User: The target is a Nudix hydrolase domain-containing protein: MPTEPLRNEFPGRPVPAVGAIVFRGDAVLLVKRGREPNKGRWSLPGGSLETGETVEAAAVREAREETGVVARALRPAFVGDYVSRDPDGRVRWHYVLIDVLCEYVSGEAVPATDAEEARFVPLRELGDYDVTPTAVEAIGRAAGMRVP

The starting design is a 76-residue minibinder: MSLIELLLKAAEEIKDEEDIEKIIKELEELGEETENNGYYFGAALFAVAEREGKSAEEIKEILEKYKDVIEELEKQ

Here is the predicted structure of the unmutated complex.
């Protein structure tokens, strides 16, 4: 353990985190995480909900900030929990995940400050990426919401 | 045979990680042949399970947990 906590590590309260589920055709926008938890794994673009911000606005902002992709929020698609503990049983991370189905508007995925990589991953290739379990669940549910 | 039944049967046959990798490839091929995202979602679930070191029984539990998503995607 570092001597000082990482951002949002060992939180005093659950932290609301918003993700953007952006489909472009049969591909979904993913980022390779640059920070703990799950550093180096693929997930949805996202981050903490800011004070005064709606979840829809946060999803659009995070997609733009992390990847440069412009999207329009449609509706929330998934609410989940991410809880991780240290060896002593202390809650190390606690996020309430709120993932918003978005419509792709424009832009090519280019990683920004908070992401190591960003790309549209075809759904047929989803199993080839080390995608976090909660992201896989969110993507599956959001894909099911897209009426053919 | 429904997609959930196919996935559960595949999970029953797992002995090691090589079996999981074979299942993933077969599901991706079926997804391409059928043009159905349910197979790709199934492959992703097996891939997550492999990375987390899940047993065959735990994989069956995961598949049951997401049965509604699997069935919804199959209809598309």
């Amino acid at each position: 353990m570092p001597t000082e906590p990482l951002r949002n590590e060992f939180p005093g309260r659950p932290v609301p985190a918003v993700g953007a589920i952006v489909f472009r055709g049969d591909a979904v926008l993913l980022v390779k995480r640059g920070r703990e938890p799950n550093k180096g794994r693929w997930s949805l673009p996202g981050g903490s909900l800011e004070t005064g911000e709606t979840v829809e606005a946060a999803a659009v902002r995070e997609a733009r900030e992390e990847t440069g992709v412009v999207a329009r929020a449609l509706r929330p698609a998934f609410v989940g929990d991410y809880v991780s503990r240290d060896p002593d049983g202390r809650v190390r991370w606690h996020y309430v995940l709120i993932d918003v189905l978005c419509e792709y508007v424009s832009g090519e995925a280019v990683p920004a400050t908070d992401a190591e990589e960003a790309r549209f991953v075809p759904l047929r290739e989803l199993g080839d990426y080390d995608v976090t379990p909660t992201a896989v669940e969110a993507i599956g549910r959001a894909a099911g919401m897209r009426v053919p | 045979m429904s997609l959930i039944e196919l996935l559960l049967k595949a999970a029953e046959e797992i002995k090691d990680e090589e079996d999981i990798e074979k299942i993933i490839k077969e599901l991706e091929e079926l997804g391409e042949e059928t043009e159905n995202n349910g197979y790709y979602f199934g492959a992703a679930l097996f891939a997550v399970a492999e990375r987390e070191g899940k047993s065959a029984e735990e994989i069956k539990e995961i598949l049951e947990k997401y049965k509604d998503v699997i069935e919804e995607l199959e209809k598309q």

How does it sit on the target?

Reply: Mostly through its third and fourth helices. On helix 3, Y40 rests against target L123 and R124, F41 against V136 and G140, A44 against L126, and V48 against P133 and V136, while R51 hydrogen-bonds to the target backbone. On helix 4, Y66 hydrogen-bonds to target E137, and D68 and V69 meet target R141. Helix 2 places E28 near target D128 and pairs E32 with target R124. All structures and binding outcomes here are predicted rather than measured.

User: Each round edits the best design so far, the parent. What does E52→V do?

Reply: It is predicted to be severely damaging. E52, on helix 3, only grazes target R41 and P133, yet with valine the binder has no reliable placement. Such light contacts don't explain so large a loss.

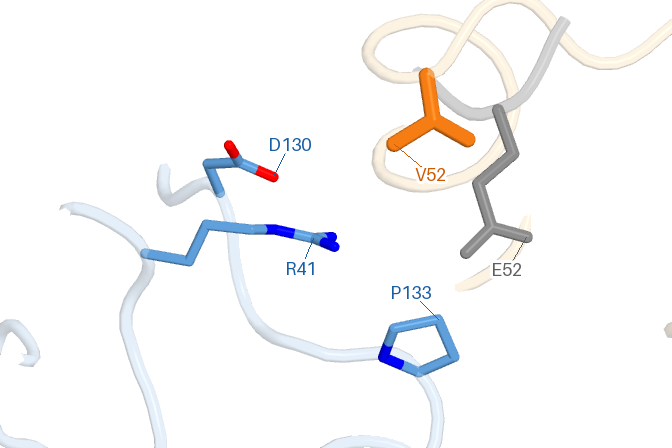
Binder edit E52→V near target R41, D130 and P133, with the old side chain gray, the new one orange and target residues blue. Dashes in these pictures mark polar contacts in a single prediction; a bond that most other predictions lack is treated as absent in the text.

User: And D68→N, on helix 4?

Reply: Predicted affinity falls. D68 forms a salt bridge with target R141, whereas asparagine, similar in size but neutral, holds no lasting contact. That suggests the charge matters here.

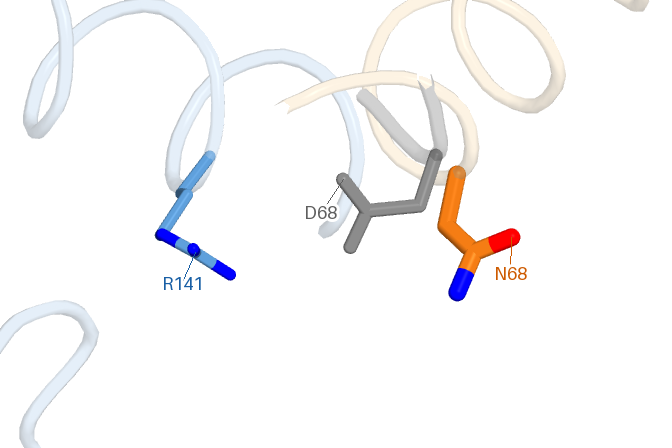
Binder edit D68→N beside target R141.

User: What about E28→D, on helix 2?

Reply: It scores below the parent. E28 sits near the like-charged target D128, and the shorter aspartate just brushes target R124. Binder K65 also gains a salt bridge with target E137, so the contacts leave the decline unexplained.

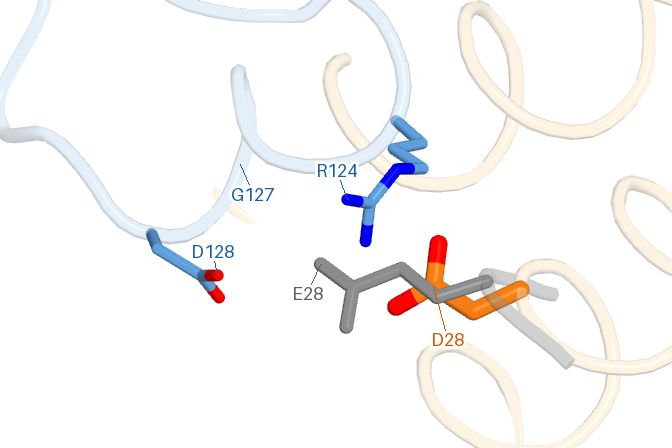
Binder edit E28→D near target R124, G127 and D128.

User: How does V48→S fare?

Reply: The predicted effect is positive, and this becomes the parent. On helix 3, valine lies against target P133 and V136, while serine only skims those two and V131. Binder E52 now settles against target P133, so the smaller side chain may let its neighbour come closer.

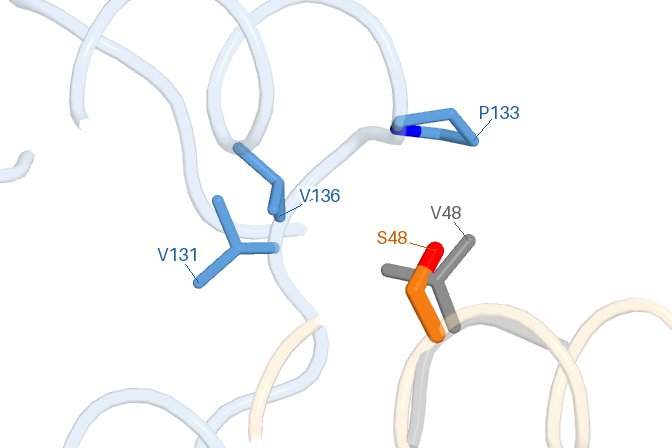
Binder edit V48→S facing target V131, P133 and V136.

User: What happens with F41→S, on the same helix?

Reply: Predicted affinity falls steeply. The phenylalanine ring covers target V136 and G140, and with serine no convincing complex emerges. Glycine has no side chain, so it probably leaves a shallow surface that a ring can fill and a small polar group cannot.

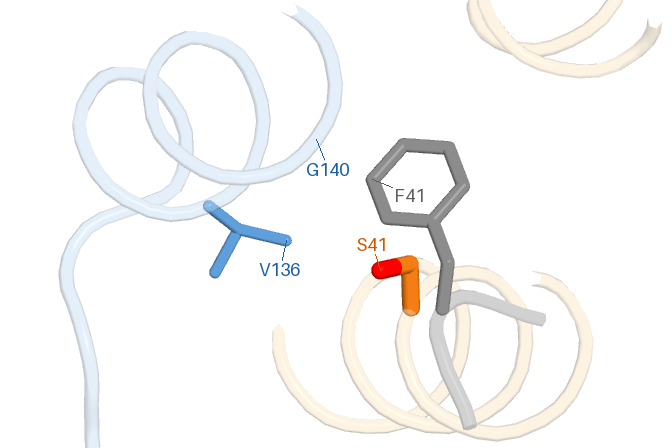
Binder edit F41→S over target V136 and G140.

User: And F41→K?

Reply: This scores far below the parent too, again without a dependable binding position. Lysine is long, but it is flexible and charged. The patch at target V136 and G140 seems to need a broad nonpolar face, which length alone doesn't supply.

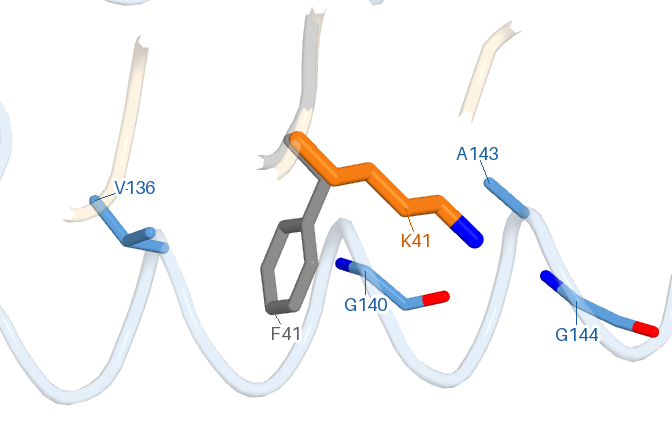
Binder edit F41→K, laid onto the parent's pose, near target V136, G140, A143 and G144.

User: What do E35→G and V69→P do together?

Reply: The pair is predicted to be damaging. Loop position 35 has no stable target contact either way. On helix 4, V69 touches target G140 and R141, while proline keeps only R141. Binder D68 loses its salt bridge to that arginine, although binder N37 gains contacts with target D26 and L123. Proline may disturb the helix, but the glycine could also contribute.

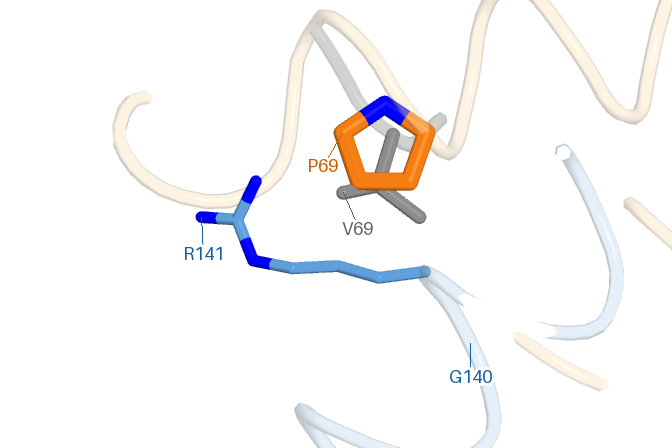
Binder edit V69→P beside target G140 and R141.

User: How about E52→K with D68→A?

Reply: The predicted effect is strongly negative, and the variant cannot be placed with confidence. In this parent, E52 forms a salt bridge with target R41, as D68 does with target R141. Reversing one charge and deleting the other plausibly costs both pairings, though their shares can't be separated.

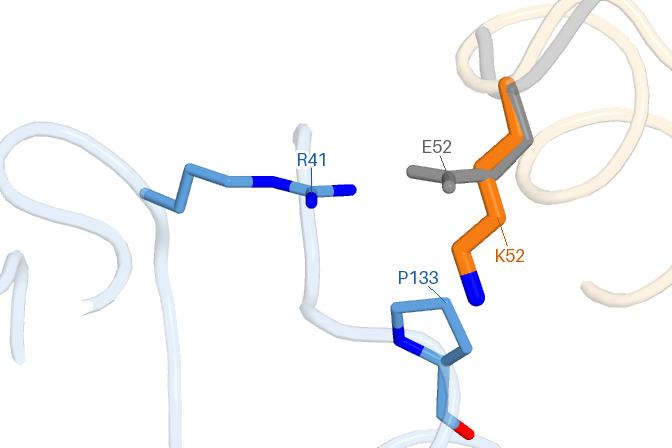
Binder edit E52→K, laid onto the parent's pose, near target R41 and P133.

User: This round combines S2→K and V69→E. What is the result?

Reply: Predicted affinity rises, and both edits pass into the parent. Position 2, in a loop, makes no steady contact before or after. E69 gives up valine's contact with target G140 but lies along R141 and takes over the salt bridge from binder D68. Binder R51 also gains a salt bridge with target D130. The glutamate looks the likelier cause, but it isn't tested alone.

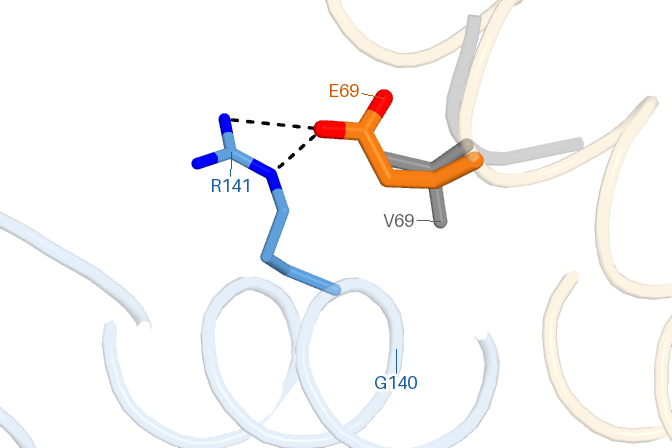
Binder edit V69→E next to target G140 and R141.

User: What does R51→K do on helix 3?

Reply: It is predicted to be tolerated, with no clear gain, so the parent keeps R51. Arginine hydrogen-bonds to the backbone of target G127 and Y129 and pairs with D130. Lysine merely rests against D130, while binder L45 picks up target V136. That new contact may offset the lost bonds, or they may contribute little.

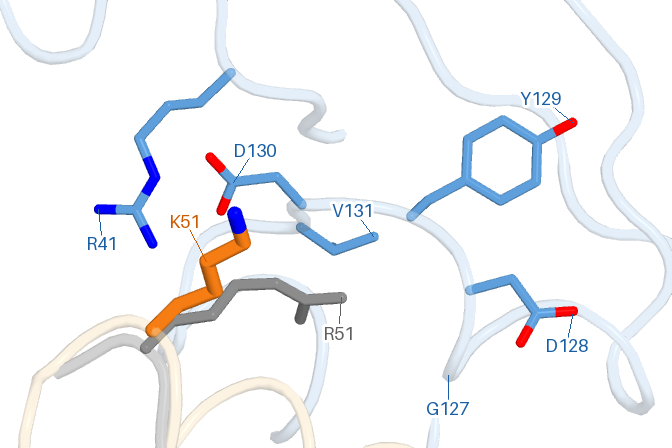
Binder edit R51→K among target residues including G127, Y129 and D130.

User: What if E28→D is tried on the current parent?

Reply: This time it scores about level, and it isn't kept. Aspartate, like glutamate, puts a negative charge near target D128, so shortening the side chain presumably leaves the repulsion in place.

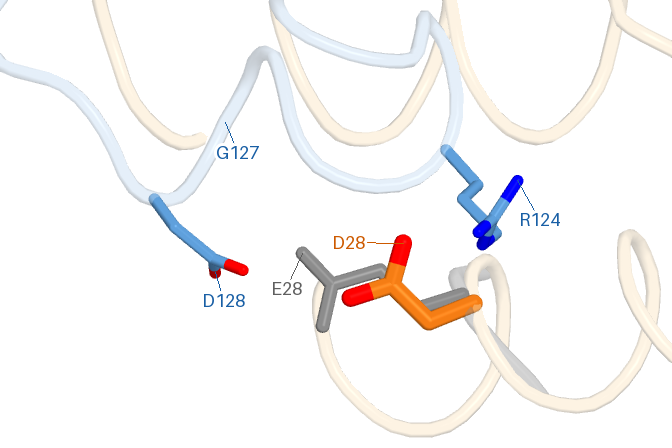
Binder edit E28→D alongside target R124, G127 and D128.

User: And N37→R with F41→I, both on helix 3?

Reply: Predicted affinity drops sharply. R37 keeps asparagine's contact with target L123 and adds a hydrogen bond to the backbone of A143, but it approaches the positive target R146. I41 touches target G140 and loses V136, which binder L45 now meets. Charge repulsion and loss of the ring could both matter, and the latter would fit the other edits at 41.

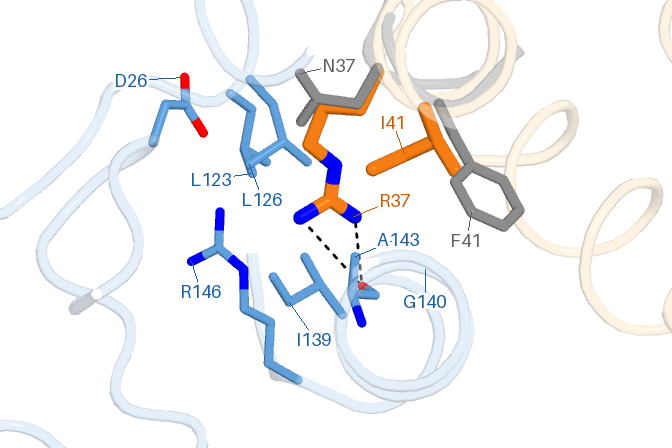
Binder edits N37→R and F41→I near target L123, G140, A143 and R146.

User: How does A44→S turn out?

Reply: Its predicted effect is negative. Alanine and serine both sit against target L126 from the middle of helix 3, so the contacts show no cause. A hydroxyl may simply be a poor match for the nonpolar leucine.

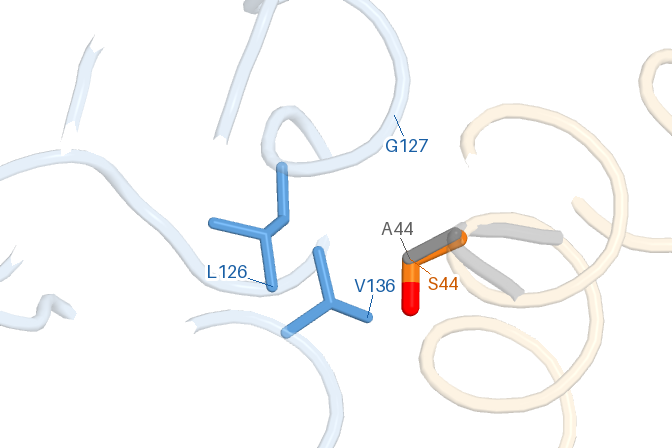
Binder edit A44→S facing target L126, G127 and V136.

User: What about Y66→E, on helix 4?

Reply: It is predicted to be highly damaging, leaving no trustworthy bound arrangement. Tyrosine lies against target F78 and E137 and hydrogen-bonds to the latter. Glutamate removes the ring and would bring a negative charge toward E137, and either change could be costly.

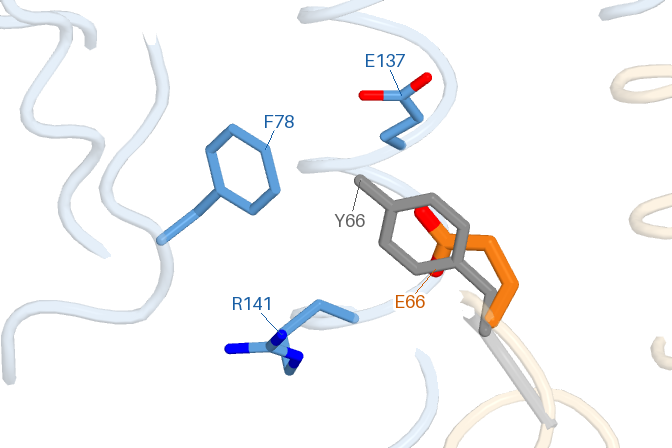
Binder edit Y66→E, laid onto the parent's pose, near target F78, E137 and R141.

User: S48→V and E69→V restore two starting residues. What follows?

Reply: The variant scores below the parent. V48 again lies on target P133 and V136, and V69 regains target G140, while the salt bridge to R141 passes back to binder D68. Restoring nonpolar contacts evidently isn't enough. This agrees with the earlier gain from S48, but doesn't isolate position 69.

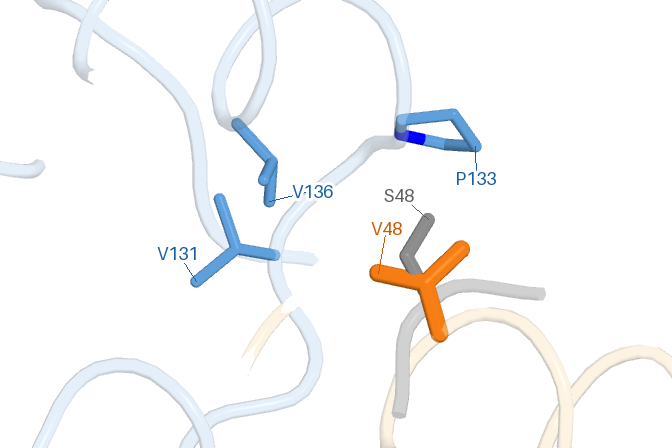
Binder edit S48→V near target V131, P133 and V136.

User: And A44→T?

Reply: Predicted affinity falls. Threonine keeps alanine's contact with target L126, reaches G127 and V136, and hydrogen-bonds to the G127 backbone. Elsewhere, binder Y40 loses target L123 and binder E52 nears the like-charged target D130, though binder K65 pairs with target E137. Extra bulk may shift the helix. Taken with serine, this suggests a site suited to a small nonpolar residue.

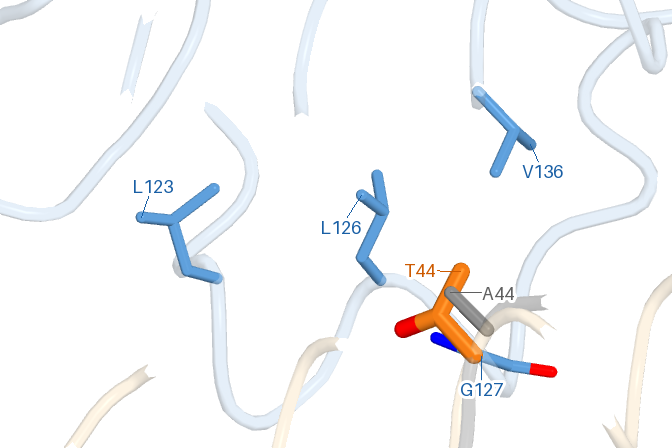
Binder edit A44→T among target L123, L126, G127 and V136.

User: What does E28→Q do?

Reply: It is predicted to be advantageous and joins the parent. Glutamine has glutamate's reach without its charge, and its amide donates a hydrogen bond to target D128. A likely repulsion thus becomes an attraction, which aspartate could not offer in either earlier round.

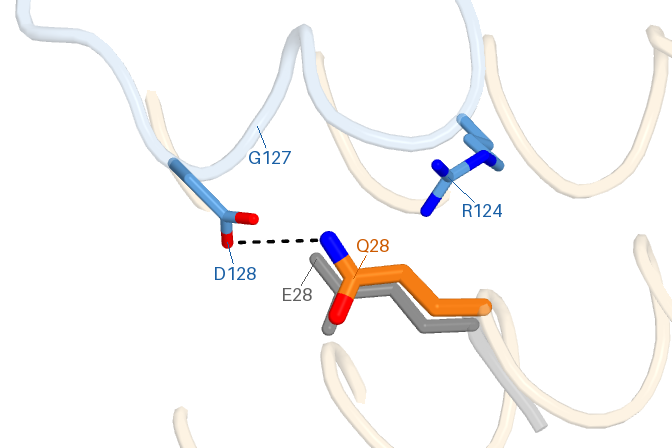
Binder edit E28→Q near target R124, G127 and D128.

User: How about Y40→L, on helix 3?

Reply: That scores below the parent, so tyrosine stays. Both side chains lie against target L123 and R124, so the contact partners don't account for the difference. The flat ring may cover them better than branched leucine does.

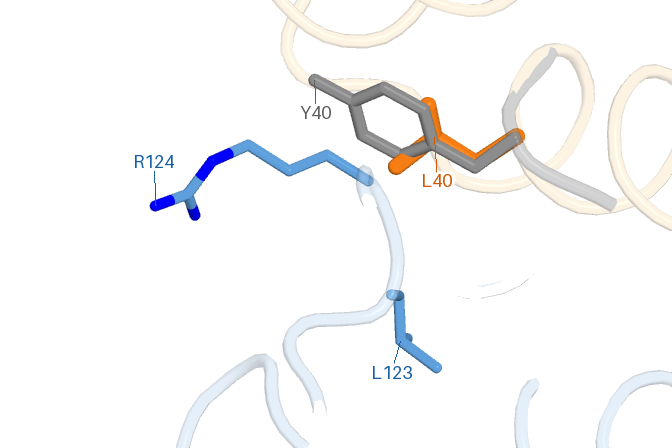
Binder edit Y40→L against target L123 and R124.

User: Where does that leave the design?

Reply: The best overall carries S2→K, E28→Q, V48→S and V69→E. It scores far above the start in predicted binding, and its interface is confidently modelled.

Its sequence is: MKLIELLLKAAEEIKDEEDIEKIIKELQELGEETENNGYYFGAALFASAEREGKSAEEIKEILEKYKDEIEELEKQ

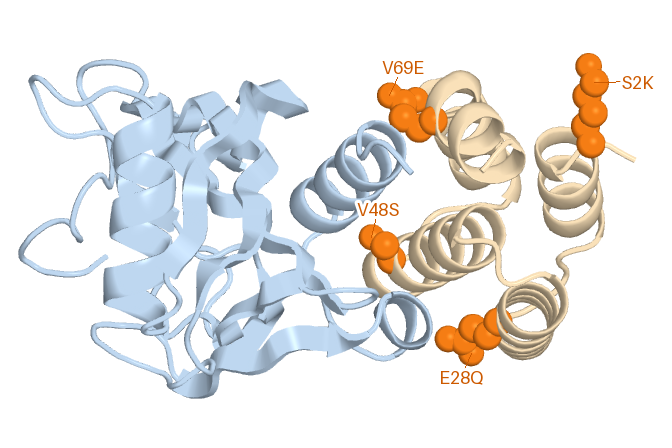
The whole final complex, with the target pale blue, the binder pale orange and side chains that differ from the start as orange spheres.

User: So what does this target want from a binder?

Reply: The predictions favor aromatic side chains at three binder positions: F41 over target V136 and G140, Y66 at target E137, and Y40 on target L123 and R124. Replacing F41 or Y66 is especially costly. Nearby they favor small residues, with alanine preferred to serine or threonine at 44, and serine to valine at 48.

Around that core, they favor acidic residues facing the target's arginines: E52 for R41, and D68 or E69 for R141, though the evidence for E69 comes only from paired edits. Opposite target D128, a neutral hydrogen-bond donor such as Q28 does better than an acid. Binder position 51 accepts arginine or lysine.

They argue against removing the rings, stripping the acids that face arginines, placing like charges together and, less certainly, putting proline in helix 4. Extra contacts are no goal in themselves, since at both 44 and 48 a bulkier residue presses more on the target yet is predicted to bind less well.